A nanobody against a universal stress protein

The target is a universal stress protein from Hyphomicrobiales.

Target sequence: MAGGKRLLCCVNGSAHAVRAVELACRLGPALGLGLTFLVVNHLRSASGFPPIRALQPEEAKEILDTAVRYARTHGIHDVGAEALEAADVAACVLDYARTRDIEHIVVGTGNPPFIGRLLIGSVSEAIVSGAHCPVTVAR

Starting nanobody, numbered sequentially along the chain rather than by an antibody scheme: QVQLQESGGGLVQPGGSLRLSCAASGDVSSILLVGWYRQSPGKQRELVATIGSEGFTFHVYSVKGRFTISRENAKNAWYLQMNSLKPEDTGVYYCHADLEDGSDSWGQGTQVTVSS

Modelled complex:
Amino acid sequence: MAGGKRLLCCVNGSAHAVRAVELACRLGPALGLGLTFLVVNHLRSASGFPPIRALQPEEAKEILDTAVRYARTHGIHDVGAEALEAADVAACVLDYARTRDIEHIVVGTGNPPFIGRLLIGSVSEAIVSGAHCPVTVAR
Amino acid sequence: QVQLQESGGGLVQPGGSLRLSCAASGDVSSILLVGWYRQSPGKQRELVATIGSEGFTFHVYSVKGRFTISRENAKNAWYLQMNSLKPEDTGVYYCHADLEDGSDSWGQGTQVTVSS
């Protein structure tokens, strides 16, 4: 039932998040799972300074709103969105997935376009290594 | 194996509009993702907008509501409609494609200058 268990799609402002959203919108219905889109805004800090966000809060909201609208236009109505902030992005995703009983995670490769797409960025790699549920890497 | 050619750049006044085109040739069926990037003088190339093979689009916040990426499948062409242009939009705009085999392709770039 679409209301019970969920697929988590991790999105950021990178180009490859587009493929993750598209794939999540195909996989969720196929697996009978509702969707949750998650942005984890990376907090960088230095001693003696306030943390710096990788994204403005408005940017994180726009990314999520756009993904939700896309899902709805494709007939997916059991869809939610969450924005979190963390210094360790992968750990945050993994903790969220465990505490919310996520059954499947979709991530992008995480690399910029001038680094080969066949390589997996460090955040995506950590999610794959640490997840206790299936992970699909969208490319 | 895919060649990209941008066109449509130029000089425009603030508030004006331009439409960039990206025409693809070669193994175009292998294209998974197309993006527009821009590079201002002295800065790194930055993402502007992307569109996936199934039509999902993403636009960076600074261009939200002003720029629209789109695709015309019959022509193997992608577009960036740029409205309400500002001087900070000045730069060289590049089309980029990710391919099924993990490789990618860049166009040569087209200059956009927003100046009075």

The structures and binding effects described here are model predictions, and experiments might show something different.

The first variant combined Ser53→Asp and Phe58→Val, both in the nanobody's CDR2, and was predicted to diminish binding. Ser53 had donated or accepted a hydrogen bond at the target's Arg19. Aspartate made this a salt bridge, but also put a negative charge near the target's Glu22. Phe58 had rested against the target's Gly13 and Ile63, whereas the shorter valine met Val18 instead, and the framework's Trp106 lost its contact with target Pro113. Either charge repulsion or the lost aromatic packing could have been responsible. The starting sequence remained the working design.

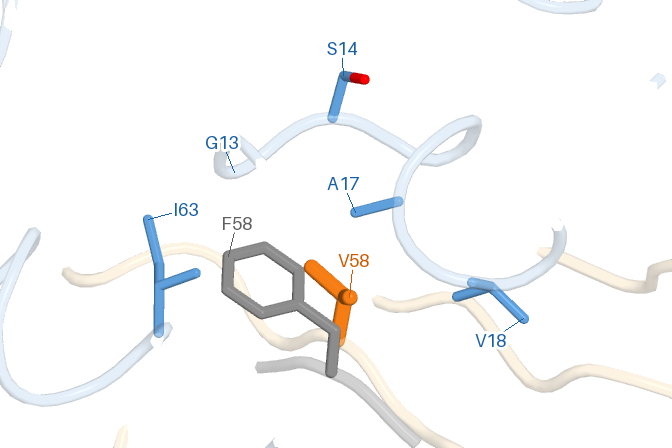
Phe58→Val near target Gly13, Val18 and Ile63, with the old side chain in gray, the new one in orange and the target's residues in blue. Only one of the repeated predictions is pictured each time, with dashes for its possible hydrogen bonds; some don't hold up in repeat predictions, and the text doesn't count them.

Asp98→Leu, in CDR3, was predicted to diminish binding. The aspartate had hydrogen-bonded to the target's His16, while leucine, which has no polar group to offer, only grazed target Arg139. The nanobody's Asp104 gained a contact with target Pro113, but its Leu33 came away from target Ala15 and Val18, and its Ser53 from Arg19. Giving up His16 without a substantial replacement may have loosened the fit along that helix. Asp98 stayed.

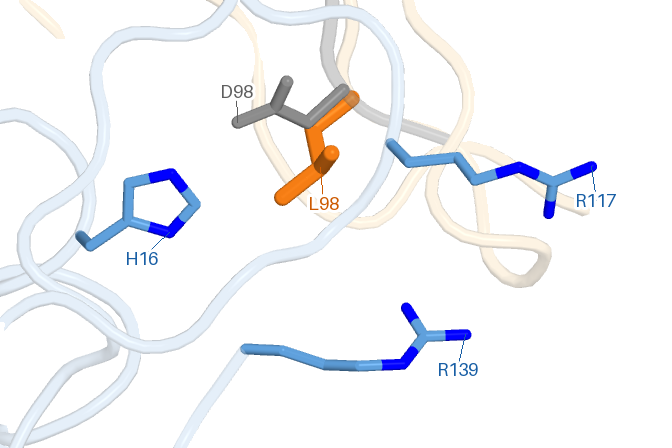
Asp98→Leu with target His16, Arg117 and Arg139.

With Leu32→Ile in CDR1, predicted binding was essentially unchanged. Leucine had lain against the target's Arg19, and its β-branched isomer made only glancing contact with that arginine and with Arg139. The position apparently tolerated a modest change of shape at the same size, but leucine was retained.

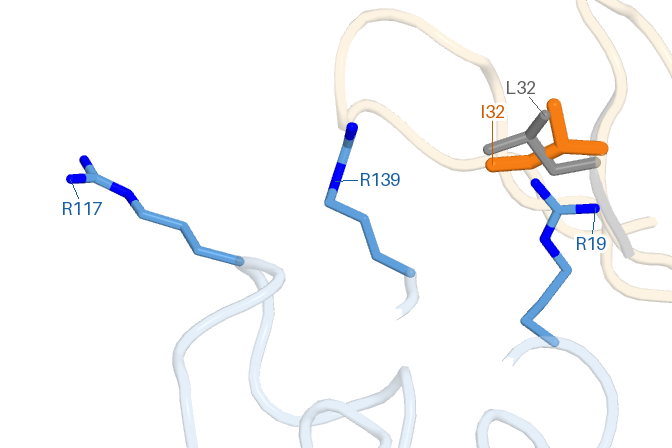
Leu32→Ile with target Arg19, Arg117 and Arg139.

Pairing Ser53→Gly in CDR2 with Asp98→Phe in CDR3 made little difference to predicted binding. Position 53 exchanged its hydrogen bond to the target's Arg19 for a backbone hydrogen bond to Glu22. Phenylalanine could not hydrogen-bond to target His16, but unlike leucine it lay against both that ring and Arg139. Target Val18 swapped its contact with the nanobody's Leu33 for one with Thr50, and the framework's Lys64 came near the similarly charged target Arg69. Gains and losses may have cancelled, and neither substitution was carried forward.

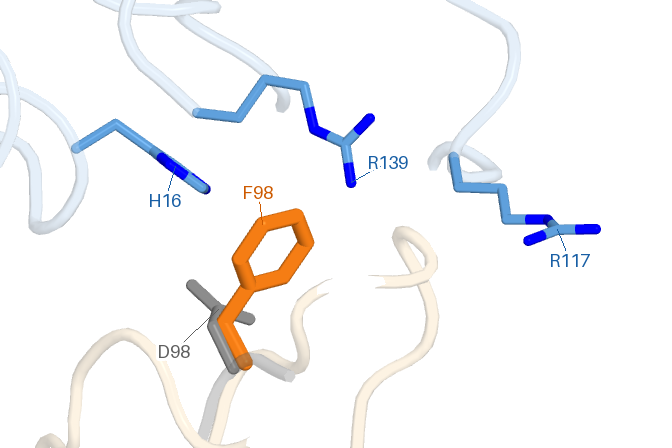
Asp98→Phe with target His16, Arg117 and Arg139.

Leu33→Phe in CDR1 also left predicted binding about where it was. The ring kept leucine's contacts with the target's Ala15, Val18 and Arg19 and extended to His16, while the nanobody's Ser53 lost its hydrogen bond to Arg19. There seemed to be room for a larger hydrophobic group on this face of the helix, but no net reward for it. The working design kept Leu33.

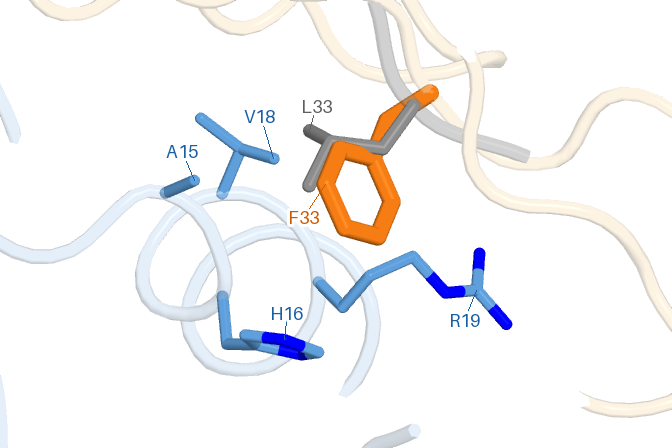
Leu33→Phe with target Ala15, His16, Val18 and Arg19.

The CDR3 substitution Asp101→Asn had no appreciable effect on predicted binding. Both side chains merely brushed the target's Arg139. An acid near an arginine can look important, but this one formed no salt bridge, which probably explains why its charge was dispensable. The substitution was not adopted.

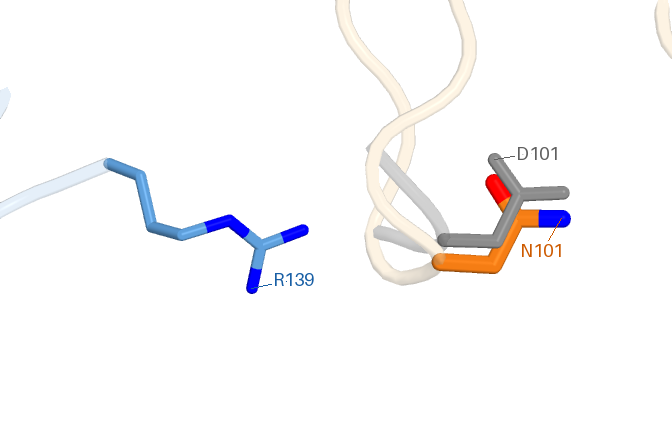
Asp101→Asn with target Arg139.

Leu99→Tyr and Gly102→Trp, introduced together in CDR3, were predicted to boost binding. Leu99 had made no consistent contact with the target, and Gly102 had only skimmed its Arg117 and Arg139. Now Tyr99 formed a backbone hydrogen bond to Arg139, the target chain's C-terminal residue, and Trp102 settled against the same arginine, as did Leu32 from CDR1. An indole is a good partner for arginine, offering a broad surface to the aliphatic stem and an electron-rich face to the guanidinium group. This variant alone could not divide the credit between the substitutions, and both entered the working design.

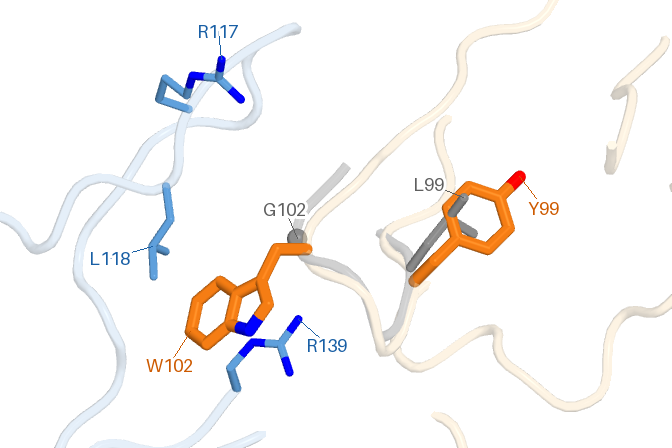
Gly102→Trp and Leu99→Tyr with target Arg117, Leu118 and Arg139.

The reversion Trp102→Gly, with Tyr99 left in place, was predicted to diminish binding. Glycine made only light contact with the target's Arg117, Leu118 and Arg139. Beyond the loss of the indole itself, the nanobody's Leu32 and Tyr99 both let go of Arg139. This isolated a contribution from the tryptophan and suggested that it also held its neighbours in position around the arginine. Trp102 was kept.

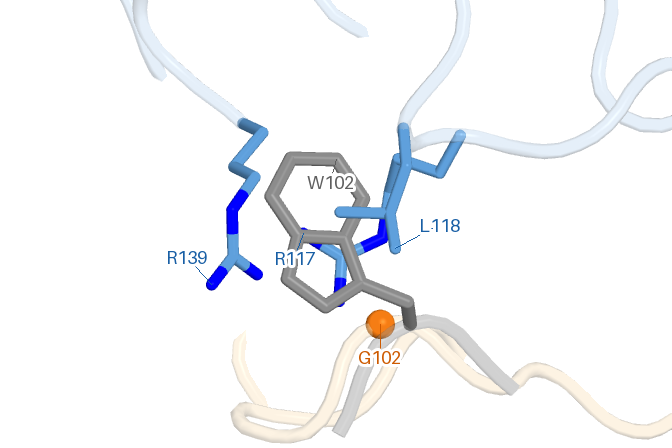
Trp102→Gly with target Arg117, Leu118 and Arg139.

Phe56→Ile in CDR2 was predicted to diminish binding sharply. The phenyl ring had sat between target helices, touching Val18, Val21 and Glu22 on one side and Thr66, Ala67 and Tyr70 on the other. Isoleucine reached most of these, but the Ala67 contact and the backbone hydrogen bond to Glu22 disappeared. The nanobody's Leu33 also left target Ala15, and new contacts from its Thr50 to Val18 and its Glu54 to Tyr70 did not compensate. Hydrophobicity alone seemed insufficient here, and the site probably needed the length and flatness of the ring. Phe56 remained.

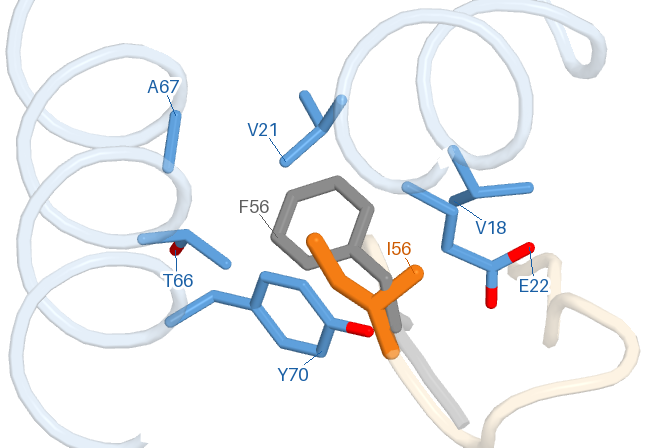
Phe56→Ile with target Val18, Val21, Glu22, Thr66, Ala67 and Tyr70.

For Trp102→Asp in CDR3, the prediction was greatly diminished binding. The aspartate looked well matched, forming salt bridges with the target's Arg117 and Arg139 and touching Leu118. However, the indole's packing against Arg139 was gone, and the nanobody also lost the contacts of Leu32 with target Arg139, Ser53 with Arg19 and Phe58 with Ile63. Surface salt bridges often yield little once the cost of displacing water is paid, and these may also have drawn the nanobody away from its earlier fit. The working design was unchanged.

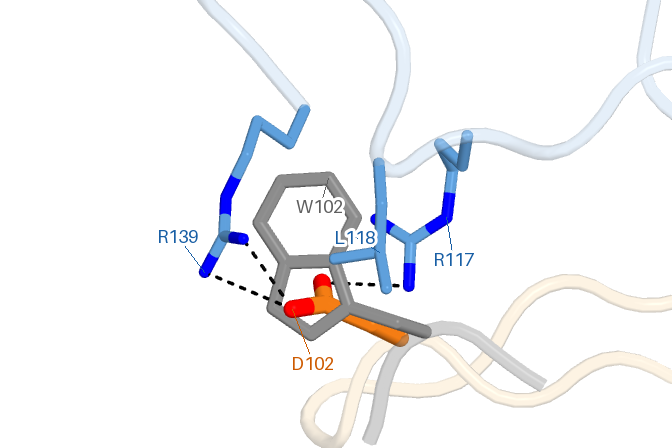
Trp102→Asp with target Arg117, Leu118 and Arg139.

A variant carrying Asp98→Gln and Trp102→Ile, both in CDR3, was predicted to diminish binding. Locally little changed, since glutamine still hydrogen-bonded to the target's His16 and isoleucine still lay against Arg139. Yet the nanobody's Leu32 and Tyr99 lost their hold on Arg139, just as with glycine at 102, and its Ser53 lost the bond to target Arg19. That resemblance pointed to the missing indole, although an effect of the glutamine could not be excluded. Neither was kept.

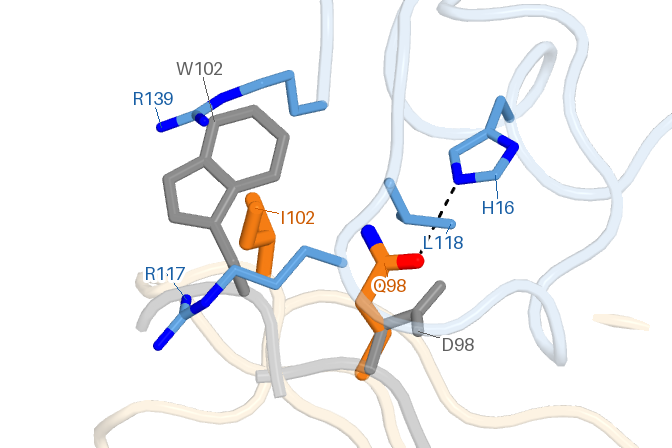
Trp102→Ile and Asp98→Gln with target His16, Arg117, Leu118 and Arg139.

Leu32→Phe in CDR1 was predicted to diminish binding substantially. In the working design, Leu32 spanned the target's Arg19 and Arg139, whereas phenylalanine touched only Arg19. The hydrogen bonds from the nanobody's Ser53 to target Arg19 and from its Asp98 to His16 were lost too. Since isoleucine had been tolerated here, albeit before Trp102 was present, the ring was probably too bulky or rigid for the space between the arginines. Leucine stayed.

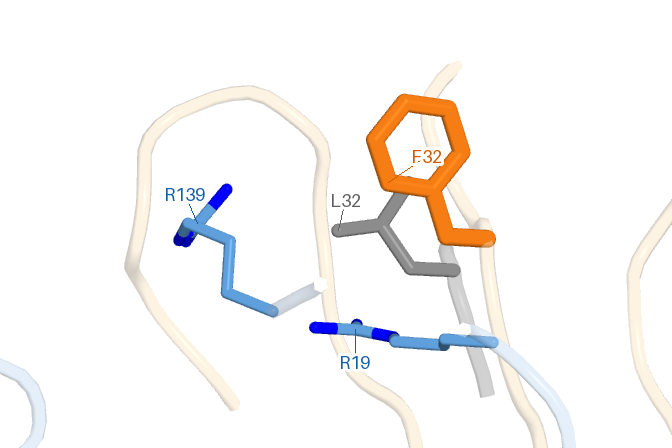
Leu32→Phe with target Arg19 and Arg139.

Making the CDR2 substitution Glu54→His was predicted to diminish binding. Histidine preserved the backbone hydrogen bonds to the target's Glu22 and Tyr70 and the packing against Glu22 and Arg26. It even removed an awkward approach between the two glutamates, and the nanobody's Trp102 gained a backbone hydrogen bond to target Arg117. But the salt bridge to Arg26 became an ordinary hydrogen bond. That ion pair was apparently worth more than the nearby repulsion cost, and Glu54 was retained.

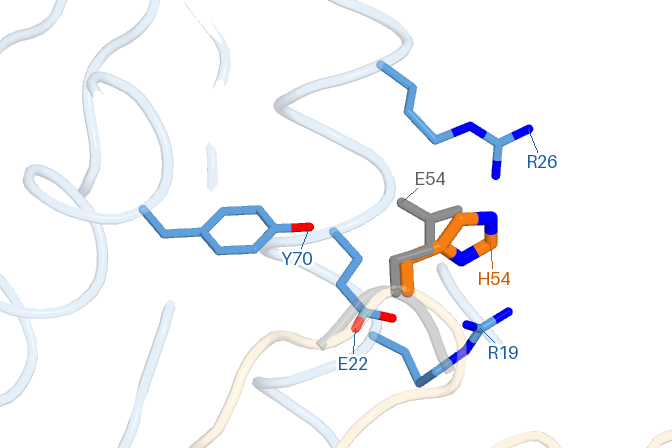
Glu54→His with target Arg19, Glu22, Arg26 and Tyr70.

Predicted binding held roughly steady with Tyr99→His and Glu100→Phe in CDR3. Both positions made backbone hydrogen bonds to the target's Arg139 before and after, and the only addition was a contact between the nanobody's Thr50 and target Val18. These residues seemed to contribute mainly through their main chain, which would explain why quite different side chains served. The working design kept Tyr99 and Glu100.

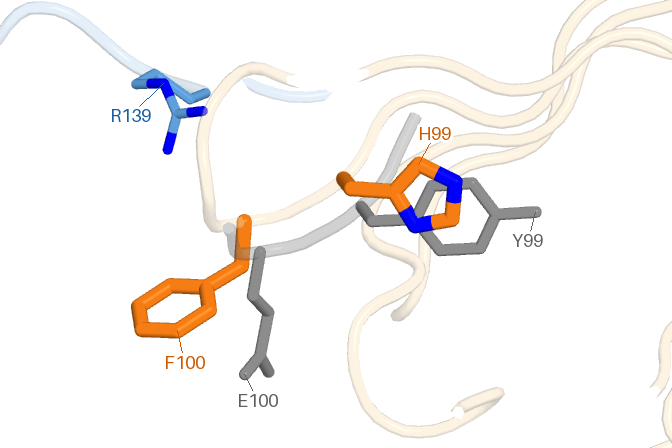
Tyr99→His and Glu100→Phe with target Arg139.

Phe58→His in CDR2 was predicted to boost binding. Phenylalanine had offered only nonpolar contact to the target's Gly13 and Ile63. Histidine gave up Ile63 but stayed against Gly13 and hydrogen-bonded to its backbone. A loop glycine leaves its peptide groups accessible, and an imidazole can satisfy one while remaining a flat ring, which the earlier valine could not do. The nanobody's Thr50 also met target Val18, but that contact had appeared in variants that brought no gain, so the new hydrogen bond was the likelier cause. His58 joined the working design.

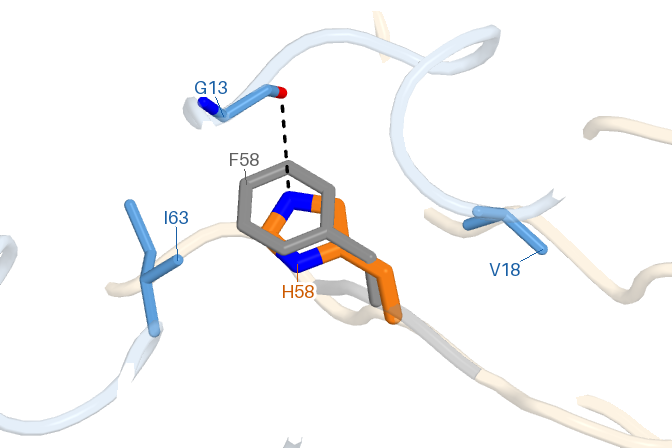
Phe58→His with target Gly13, Val18 and Ile63.

Together, Gly55→Thr in CDR2 and Asp98→Glu in CDR3 were predicted to diminish binding severely. Gly55 had made a backbone hydrogen bond to the target's Glu22, while Asp98 by this stage only brushed His16. The variant could not be placed on the target with confidence, so there were no new contacts to interpret. Glycine permits turn geometries that threonine resists, and a distortion beside the nanobody's Glu54 and Phe56 is plausible, but the blame could not be assigned to either substitution. Both were discarded.

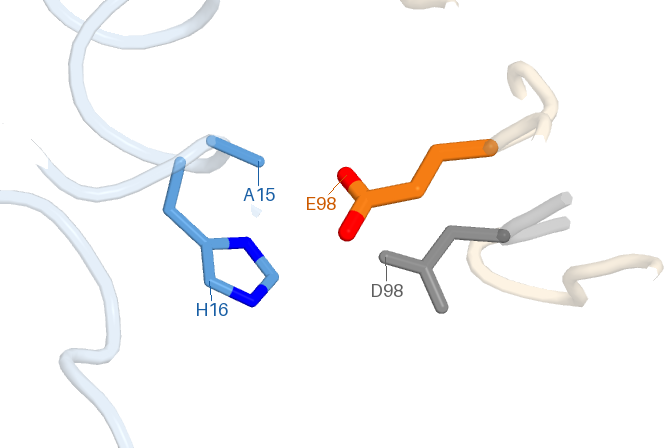
Asp98→Glu with target Ala15 and His16.

Thr50→Ala in CDR2 was predicted to boost binding. Threonine had touched the target's Ala15 and Val18, and alanine kept only Ala15, so the contacts do not explain the gain. Removing a branched, polar group from a snug hydrophobic spot may have eased crowding or avoided burying a hydroxyl. Ala50 was carried forward.

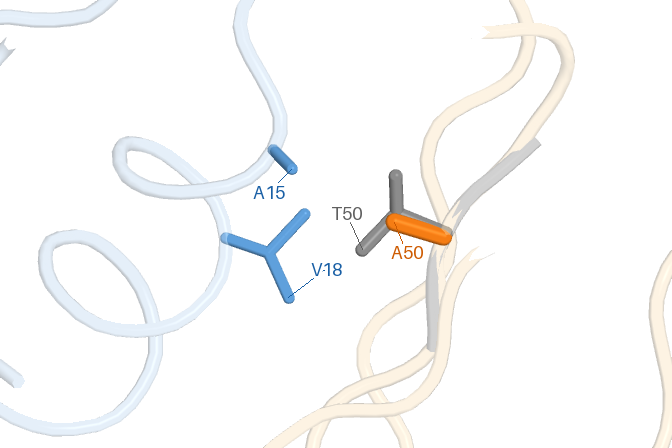
Thr50→Ala with target Ala15 and Val18.

The best design overall thus carried Thr50→Ala, Phe58→His, Leu99→Tyr and Gly102→Trp. It was predicted to bind far better than the starting nanobody, with a confidently modelled interface.

Final sequence: QVQLQESGGGLVQPGGSLRLSCAASGDVSSILLVGWYRQSPGKQRELVAAIGSEGFTHHVYSVKGRFTISRENAKNAWYLQMNSLKPEDTGVYYCHADYEDWSDSWGQGTQVTVSS

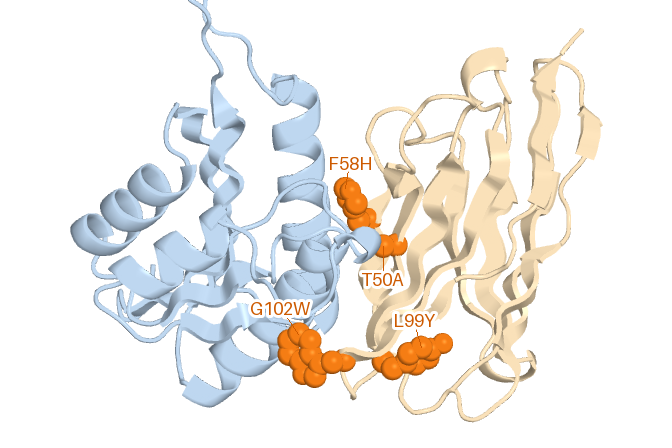
The whole final complex, with the target in pale blue, the nanobody in pale orange and the side chains that differ from the start as orange spheres.

On this target, the predictions favor a nanobody that covers the helix running through Ala15 to Arg26 and grips Arg139 beside it. In CDR2, that means phenylalanine at 56 between the target's helices, glutamate at 54 for its Arg26, histidine at 58 for the backbone of its Gly13, and a small alanine at 50 against its Ala15. Gly55 is safest left alone. Around target Arg139, they favor tryptophan at binder position 102, supported by leucine at 32 and by backbone hydrogen bonds from 99 and 100. The side chains at 99 to 101 appear flexible in identity, and 33 accepts leucine or phenylalanine. The framework contacts with target Pro113, Glu58, Glu59 and Glu62 were present in the final model, but their importance was not tested.

The predictions argue against isoleucine at 56, a bulky ring at 32, losing the negative charge at 54, and a leucine at 98 that abandons target His16. They also warn against choosing by charge alone, since at position 102 a large aromatic surface was predicted to serve the target's arginines far better than an acid that formed salt bridges with them.